Mutating a nanobody against a bacterial thiol:disulfide interchange protein

The target is a thiol:disulfide interchange protein from Gammaproteobacteria, possibly a single domain of it. The site of interest is the surface of loops and helices around its Cys-Pro-His-Cys motif. The binder is a nanobody of 117 residues.

Target sequence: MRLPLLTGLFALLLTTLAAQAEPWVELAQPQPTRDPAKVEVIEFFWYGCPHCYDAEPHVAAWRKKQPAAVEFIRVPAIFNQRWAVLGRAYYAMQQLKLGEDVHKALFEAIHRDRKNLNDEASLTEFFAGQGVPREKFREAFNSFDVDGKLGRANQMTRAYGLEGVPTFIVNGKYRIDGTSAGSEAGMFTALDQLVAKELKAAK

Starting nanobody: QVQLVESGGGLVQSGDSLRLSCTASGRIDDNYVMGWYRQAPGKRRELVADIPGADNPWYADSVKGRFTISRDNTKDTVYLQMNSLKPEDTAVYYCNAASLSRRVEYWGKGTQVTVSS

A model of the two together, with the target as the first chain:
């Protein structure tokens, strides 16, 4: 091969490697947060997603390191009818005041134990195994409060321009996903950077 | 780019069974939710069944107990077993692959299923 051809290929590779995109997307339409005195971090997730399941221990570790000025919120992403069923289960859990251990158990039932948790009946039996009376779960699952929260989750899925899960939203202004951050580790690095930036700006 | 090709559609009588297949031209892994949609004349396309990489299949109420979705990632193929077919099941059936990590969907061209009484 001649030297000019190798020099051209090397220059092309250098130009492609020089591009450094931010590991997040700034939203064109910033969204309001629940408490303007805090930095709001939303995790959008779906119980059926293997990436969300794999992220769960890292989310737990990240949350433990955050100051009181950071508010962490989970929102089930609603891309279609199937996602809505598990999103409804999440809000039923919240209404019933079930904690992190049941949240983890639901992920494990789907991904580790390979259970088909795809409708009210199967979810009623899962939560009965978690100590929730069947009628109490059915009442929560079909409640007006859960309907309203599910509708808002559907609206938020569109408003933040979600492309997949897990996705983090920082202070209604920035979106972090696997595409923007390149990896799960990159997502948490980006999350730490944005939270620090927003905490400083909150003064 | 993934191309999806459906097969197994046809004309059958009420109460019959039919098996649809959808083969992908590229690798289908657990990052894709594989699904079947259908569209009857004059109606909107509706989700019939889907199956994520976690093997947690979902069914619309209208087909639950009659239809079974399955996938074989080694063959890059998803199936829809349709039992106890009704005239209301008459539609074009579309295969879908939706990425969990990106806003990317692939659609087949569809296969006609016609159920006569």
């Amino acid at each position: 091969m001649r030297l000019p051809l190798l020099t051209g290929l090397f220059a092309l590779l250098l130009t492609t490697l020089a591009a450094q995109a931010e590991p997040w997307v700034e939203l064109a339409q910033p969204q309001p947060t629940r408490d303007p005195a805090k930095v709001e971090v939303i995790e959008f997730f779906w119980y059926g997603c293997p990436h969300c399941y794999d992220a769960e221990p890292h989310v737990a570790a990240w949350r433990k390191k955050q100051p009181a000025a950071v508010e962490f919120i989970r929102v089930p992403a609603i891309f279609n009818q199937r996602w809505a069923v598990l999103g409804r289960a999440y809000y039923a859990m919240q209404q019933l005041k079930l904690g992190e251990d049941v949240h983890k158990a639901l992920f494990e039932a789907i991904h580790r134990d390979r259970k088909n948790l795809n409708d009210e009946a199967s979810l009623t039996e899962f939560f009965a195994g978690q100590g929730v009376p069947r009628e109490k779960f059915r009442e929560a699952f079909n409640s007006f409060d859960v309907d309203g929260k599910l509708g808002r989750a559907n609206q938020m899925t569109r408003a933040y321009g979600l492309e997949g899960v897990p996705t983090f939203i920082v202070n209604g202004k920035y979106r972090i996903d696997g595409t923007s951050a390149g990896s799960e580790a990159g997502m948490f690095t980006a999350l730490d950077q944005l939270v620090a930036k927003e905490l400083k700006a909150a003064k | 780019q993934v191309q999806l090709v459906e097969s197994g559609g046809g004309l059958v009588q009420s109460g019959d069974s039919l098996r649809l297949s959808c083969t992908a031209s590229g690798r289908i892994d657990d990052n894709y939710v594989m699904g079947w949609y259908r569209q009857a004349p004059g109606k909107r396309r509706e989700l019939v069944a889907d199956i994520p990489g976690a093997d947690n299949p979902w069914y619309a109420d209208s087909v639950k107990g009659r239809f079974t979705i399955s996938r074989d990632n080694t063959k890059d193929t998803v199936y829809l077993q349709m039992n106890s077919l009704k005239p209301e099941d008459t539609a074009v059936y579309y295969c879908n692959a939706a990425s969990l990590s990106r806003r990317v969907e692939y659609w087949g061209k569809g296969t006609q299923v016609t159920v006569s009484s």

All structures and outcomes here come from a structural model and, though plausible, have not been checked by experiment. Residues are numbered sequentially along each chain, without an antibody numbering scheme. Every mutation is in the binder, and each trial is compared with the current lead, the best design up to that point. At first this is the starting nanobody, which the model cannot place reliably on the target.

Trial 1. Pro57 to Arg replaces a rigid CDR2 residue, which has no established contacts, with a long, positive one. The variant comes out behind in the prediction and is dropped. Its position on the target is also uncertain, so no contact explains the result.

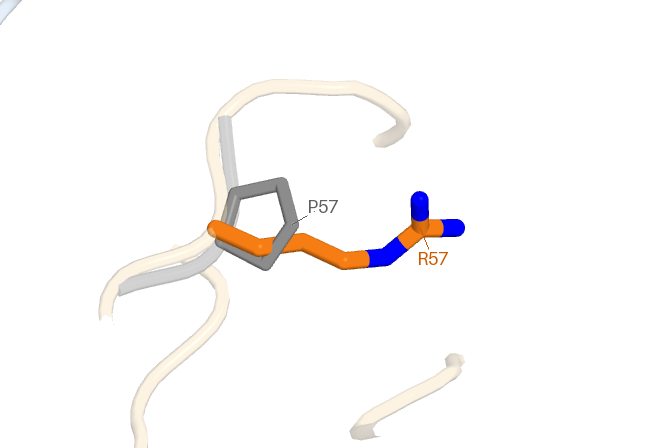
Pro57 to Arg, with no target residue near enough to draw; close-ups show old side chains in gray, new ones in orange and target residues in blue. Here and below, any dashes link polar atoms that lie close in one sampled model; the text follows the consensus of the predictions, so the two can differ.

Trial 2. Ser101 to Ala and Arg102 to Tyr remove a hydroxyl and exchange a charge for an aromatic ring in CDR3. Neither original residue has a known partner. Predicted affinity is lower, and the pair is discarded. The binding mode remains unresolved, leaving the cause open.

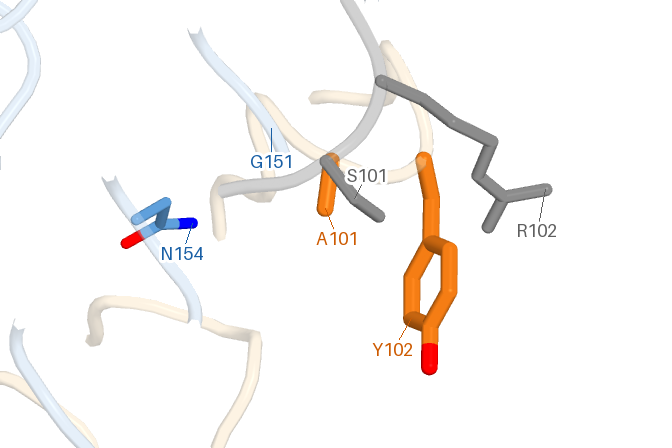
Ser101 to Ala and Arg102 to Tyr, with the target's Gly151 and Asn154.

Trial 3. Trp58 to Glu makes an aromatic CDR2 position acidic, while Leu100 to Ile moves a side-chain branch in CDR3. Their starting contacts are unknown. Together they are predicted to be damaging and are not kept. Again there is no trustworthy complex to interpret.

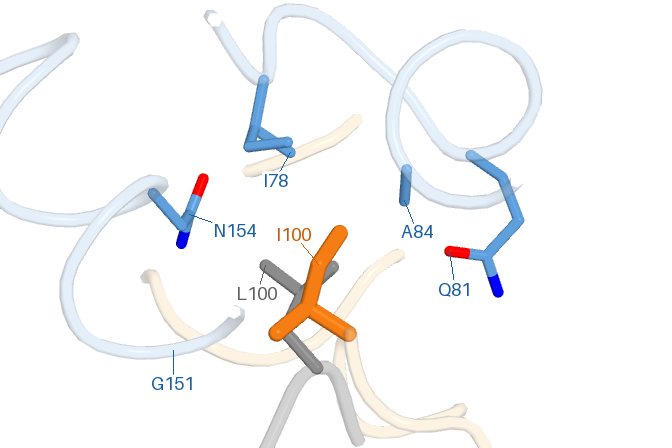
Leu100 to Ile, with target residues including Ile78, Gln81 and Ala84.

Trial 4. Pro57 to Gln and Trp58 to Glu put flexible, polar side chains at adjacent CDR2 positions, both still without defined contacts. Predicted affinity falls, so the starting design stays. Like the earlier comparisons, this one says little about the interface, since neither design docks convincingly.

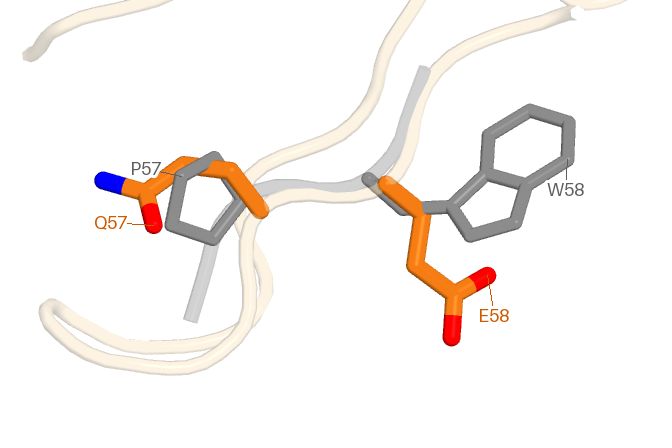
Pro57 to Gln and Trp58 to Glu, with no target residue close enough to show.

Trial 5. Asn31 to Leu makes a CDR1 position hydrophobic, and Pro52 to Glu adds a charge to CDR2. What the old residues touch cannot be said. This design comes out behind in the prediction and is set aside. It finds no settled orientation that would suggest a reason.

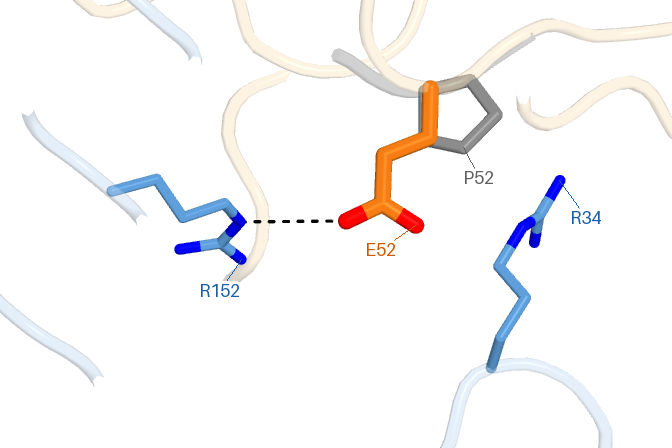
Pro52 to Glu, with the target's Arg34 and Arg152.

Trial 6. Pro52 to Thr in CDR2 accompanies Leu100 to Met in CDR3, again at positions with no established partners. Predicted affinity rises sharply, and the variant becomes the current lead. A well-defined complex now appears. Thr52 rests against the target's Trp46, while Met100 lies against the target's Trp46, Cys49, Pro50 and Trp83 and forms a backbone-to-backbone hydrogen bond with its Val165. An unbranched, flexible methionine plausibly molds to this hydrophobic patch, and threonine may relax CDR2, but their contributions cannot be separated.

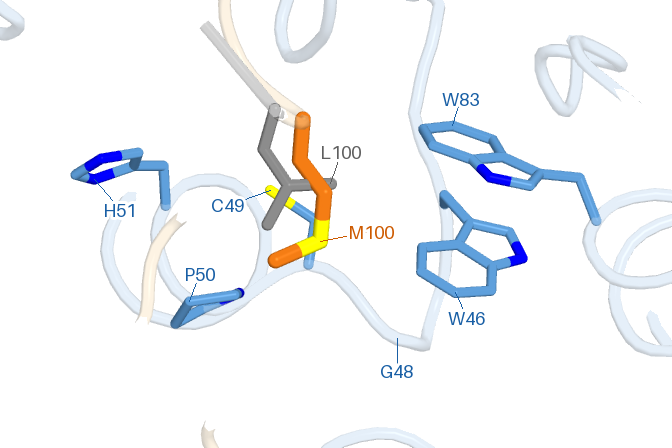
Leu100 to Met, with target residues including Trp46, Cys49, Pro50 and Trp83.

Trial 7. The mutations are Asn31 to Asp and Trp58 to Tyr. Asn31 hydrogen-bonds to the target's His51, and Trp58 leans on the target's Gln81 and Arg82. The pair is predicted to be advantageous and is carried forward. Asp31 keeps the bond to His51, and Tyr58 keeps the packing while adding a hydrogen bond to Gln81. The binder's framework Tyr37 now bonds to the target's Asn80, and the binder's Asn56 to the target's Arg82 and Asn118, although Thr52 eases away from Trp46. The smaller ring may let this polar face settle closer, or aspartate may suit the histidine better.

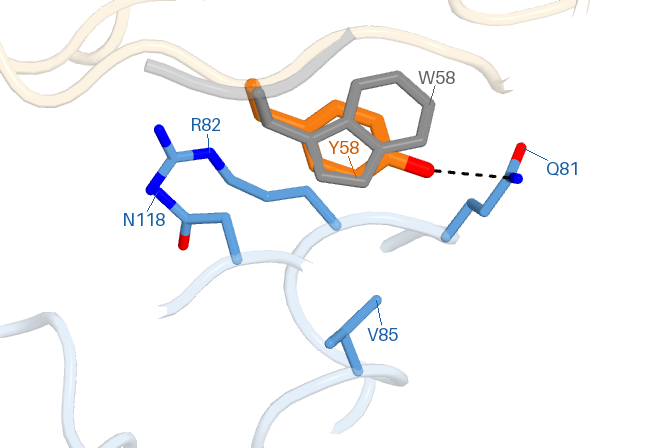
Trp58 to Tyr, with the target's Gln81, Arg82, Val85 and Asn118.

Trial 8. Ala54 to Asp changes a CDR2 residue that only grazes the target's Arg114, and Met100 to Trp enlarges the residue lying on the target's Trp46, Cys49 and Pro50. Predicted affinity is much lower, and both are rejected. Yet Asp54 gains a backbone hydrogen bond to Arg114, and Trp100 keeps methionine's contacts while also reaching the target's Trp83. The contacts do not explain the loss, though a rigid indole might strain the fit.

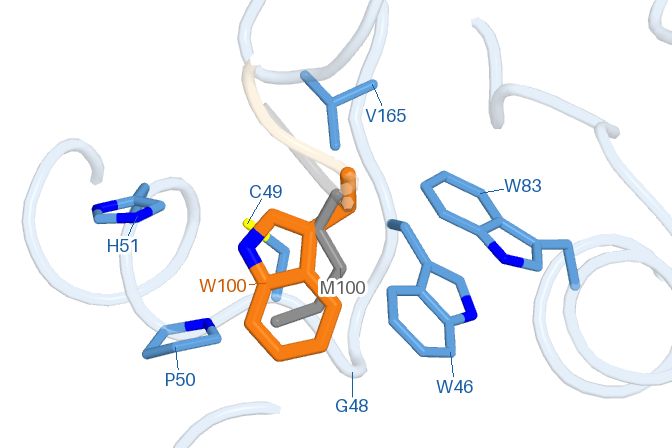
Met100 to Trp, with target residues including Trp46, Cys49, Pro50, Trp83 and Val165.

Trial 9. Thr52 to Pro and Met100 to Leu restore two starting residues. Thr52 brushes the target's Trp46 and Arg82, while Met100 covers the hydrophobic patch. Predicted affinity falls, and the current lead stands. Pro52 contacts Trp46, and Leu100 keeps Trp46, Cys49 and the Val165 bond but trades the target's Pro50 for Trp83. The binder's Asn56 gains a bond to the backbone of the target's Leu117, but hydrogen bonds to the target's Asn80, Gln81 and Arg82 are lost. A small change in seating probably weakens the polar network.

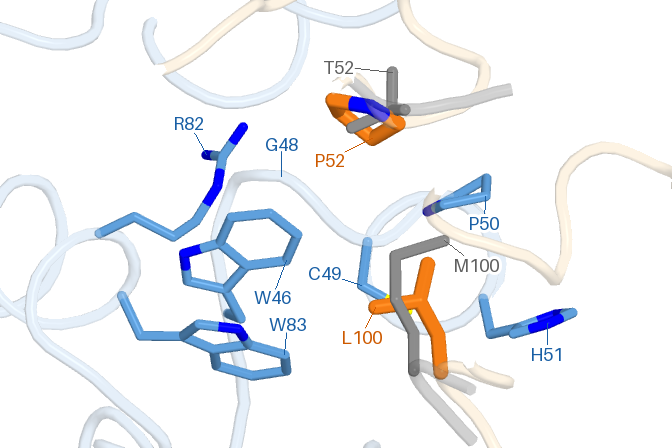
Thr52 to Pro and Met100 to Leu, with target residues including Trp46, Pro50, Arg82 and Trp83.

Trial 10. Met100 to Leu is combined with Arg103 to Pro. Beside methionine's patch, Arg103 of CDR3 lies along the target's Glu163, their backbones hydrogen-bonded. The variant comes out far behind in the prediction and is dropped. It docks differently, with Leu100 touching only the target's Pro50 and Pro103 meeting its Phe79. The backbone bonds to Val165 and Glu163 are gone. Proline has no amide hydrogen and restricts the chain, so it may disrupt this pairing, although leucine could share the blame.

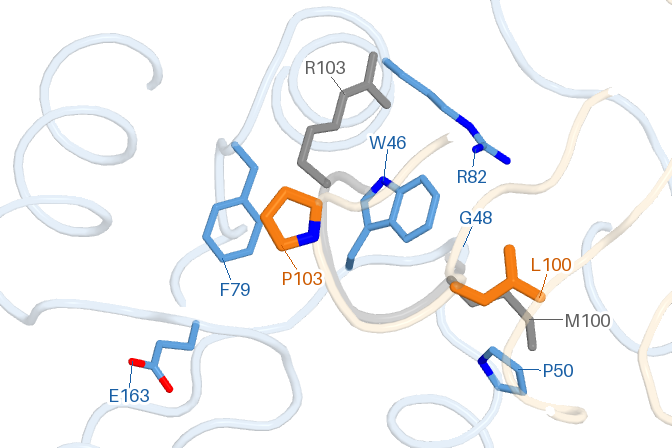
Met100 to Leu and Arg103 to Pro, with target residues including Pro50, Phe79 and Glu163.

Trial 11. Asp50 to Asn neutralizes a CDR2 residue that sits against the target's Arg82 in a salt bridge. Arg102 to Tyr replaces one in faint contact with the target's Glu163, Gly164 and Thr179. The combination is predicted to be severely damaging and is not kept. The model can no longer place the binder reliably. Loss of the salt bridge is a likely cause, but Tyr102 also features in the unfavorable trial 2 and may contribute.

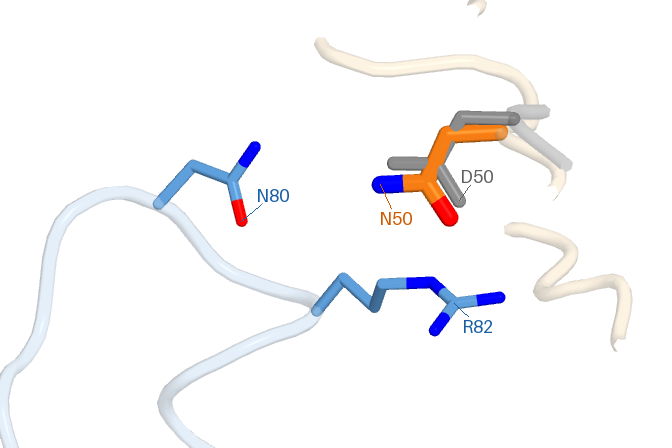
Asp50 to Asn, with the target's Asn80 and Arg82.

Trial 12. Gly53 to Ala adds a methyl group at a CDR2 position with no lasting target contact. Predicted affinity is higher, making this the current lead. Ala53 has no stable partner either, so the benefit seems indirect. Alanine allows fewer backbone conformations than glycine and may steady the loop whose other residues meet the target.

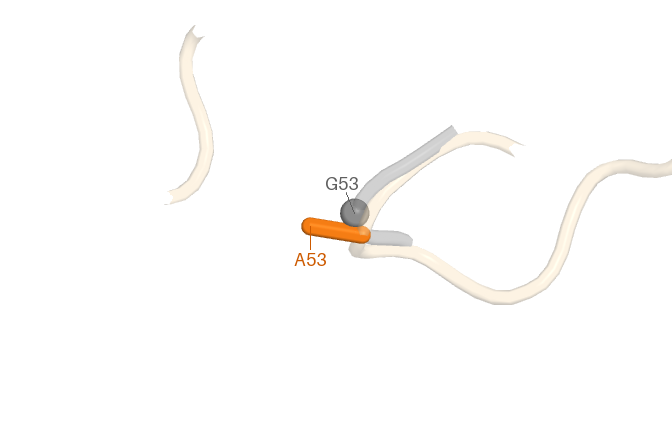
Gly53 to Ala, with no target residue within drawing range.

Trial 13. Asp50 to Glu lengthens the side chain bridging to the target's Arg82, and Thr52 to Ile adds hydrophobic bulk at a position that just reaches the same arginine. Predicted affinity falls steeply, and the pair is discarded. Glu50 preserves the salt bridge, Ile52 presses on the target's Trp46 and Arg82, and the binder's Asp31 gains packing against the target's His51. However, the binder's Tyr37 and Ala54 lose hydrogen bonds to the target's Asn80 and Arg114, respectively. The larger side chains may prop the surfaces apart.

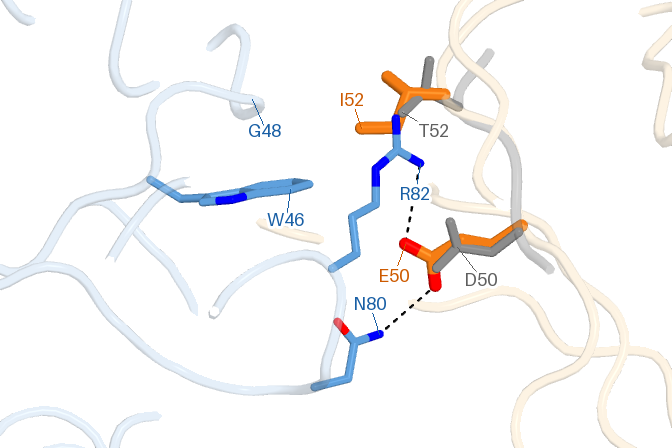
Asp50 to Glu and Thr52 to Ile, with the target's Trp46, Gly48, Asn80 and Arg82.

Trial 14. Asp29 to Tyr alters a CDR1 residue with no persistent target contact, and Met100 to Leu again changes the residue on the hydrophobic patch. The design comes out far behind in the prediction and is rejected. Tyr29 finds no partner, while Leu100, as in trial 9, gives up the target's Pro50 for Trp83. The repeat suggests that leucine fits less well than methionine, though an unseen effect of Tyr29 is possible.

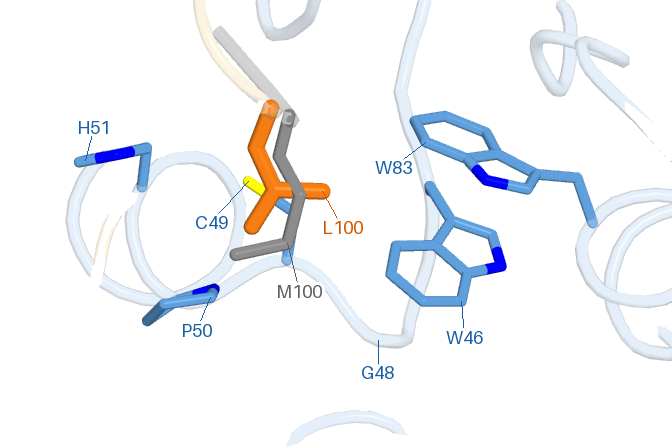
Met100 to Leu, with target residues including Trp46, Cys49, Pro50 and Trp83.

Trial 15. Asp55 to Asn removes a CDR2 charge that skims the target's Asn116, and Tyr58 to Asn removes the ring resting on the target's Gln81 and Arg82. Predicted affinity is far lower, so neither is kept. The binder shifts: Asn55 has no regular contact, and Asn58 moves to the target's Asn116 and Asn118, hydrogen-bonding to the latter. New bonds form from the binder's Asn56 and Ser101, but the bonds to the target's His51 and Asn80 vanish, as does Asp50's packing on Arg82. The ring may be what holds this face in register, although the lost charge could also matter.

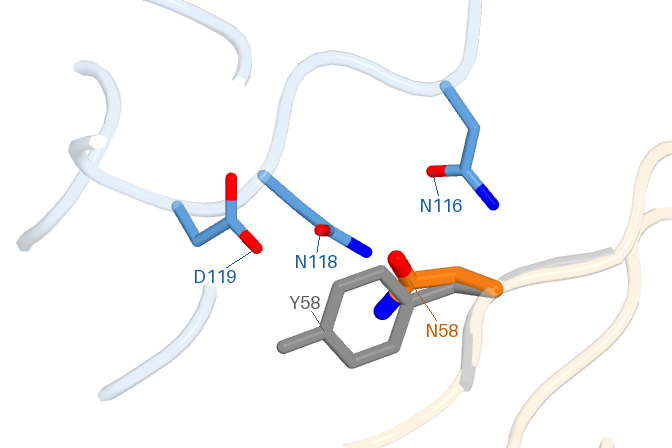
Tyr58 to Asn, with the target's Asn116, Asn118 and Asp119.

The best design overall is that of trial 12, carrying Asn31 to Asp, Pro52 to Thr, Gly53 to Ala, Trp58 to Tyr and Leu100 to Met. Its interface is modelled with confidence, and its predicted affinity is far higher than that of the start.

Final nanobody: QVQLVESGGGLVQSGDSLRLSCTASGRIDDDYVMGWYRQAPGKRRELVADITAADNPYYADSVKGRFTISRDNTKDTVYLQMNSLKPEDTAVYYCNAASMSRRVEYWGKGTQVTVSS

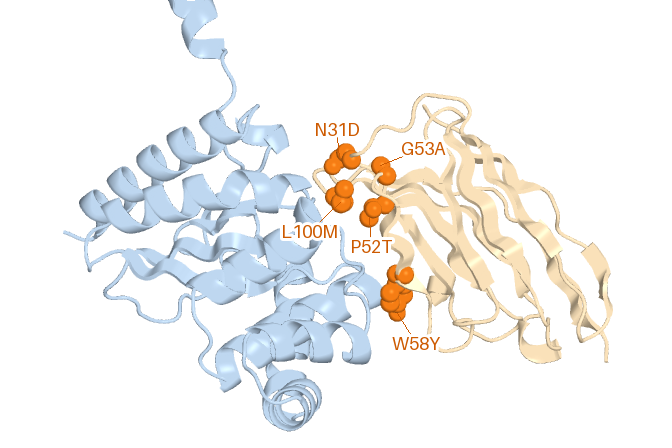
The whole final complex, with the target in pale blue, the binder in pale orange and side chains that differ from the start as orange spheres.

Against this target, the predictions favor a flexible hydrophobic side chain, methionine, at binder position 100, covering the target's Trp46, Cys49 and Pro50. They also favor a CDR3 backbone that can pair with the target's Val165 and Glu163, through Met100 and Arg103. Around the target's Arg82, they favor a short acid at binder position 50, a small residue at 52, hydrogen-bonding Asn56 and an aromatic ring at 58, with alanine at 53 perhaps steadying the loop.

Polar contacts complete the modelled interface. The binder's Asp31 bonds to the target's His51, and its framework Tyr37 and Lys64 meet the target's Asn80 and Asp119. The binder's Ala54, Asn56 and Pro57 engage the target's Arg114, Asn116 and Asn118.

The predictions disfavor designs with leucine or tryptophan at binder position 100, proline at 103, a neutral or longer residue at 50, isoleucine at 52, or no ring at 58. Each of these appears alongside another mutation, so the individual warnings are tentative. Added contacts are not enough in themselves, especially when they come at the cost of the existing hydrogen-bond network.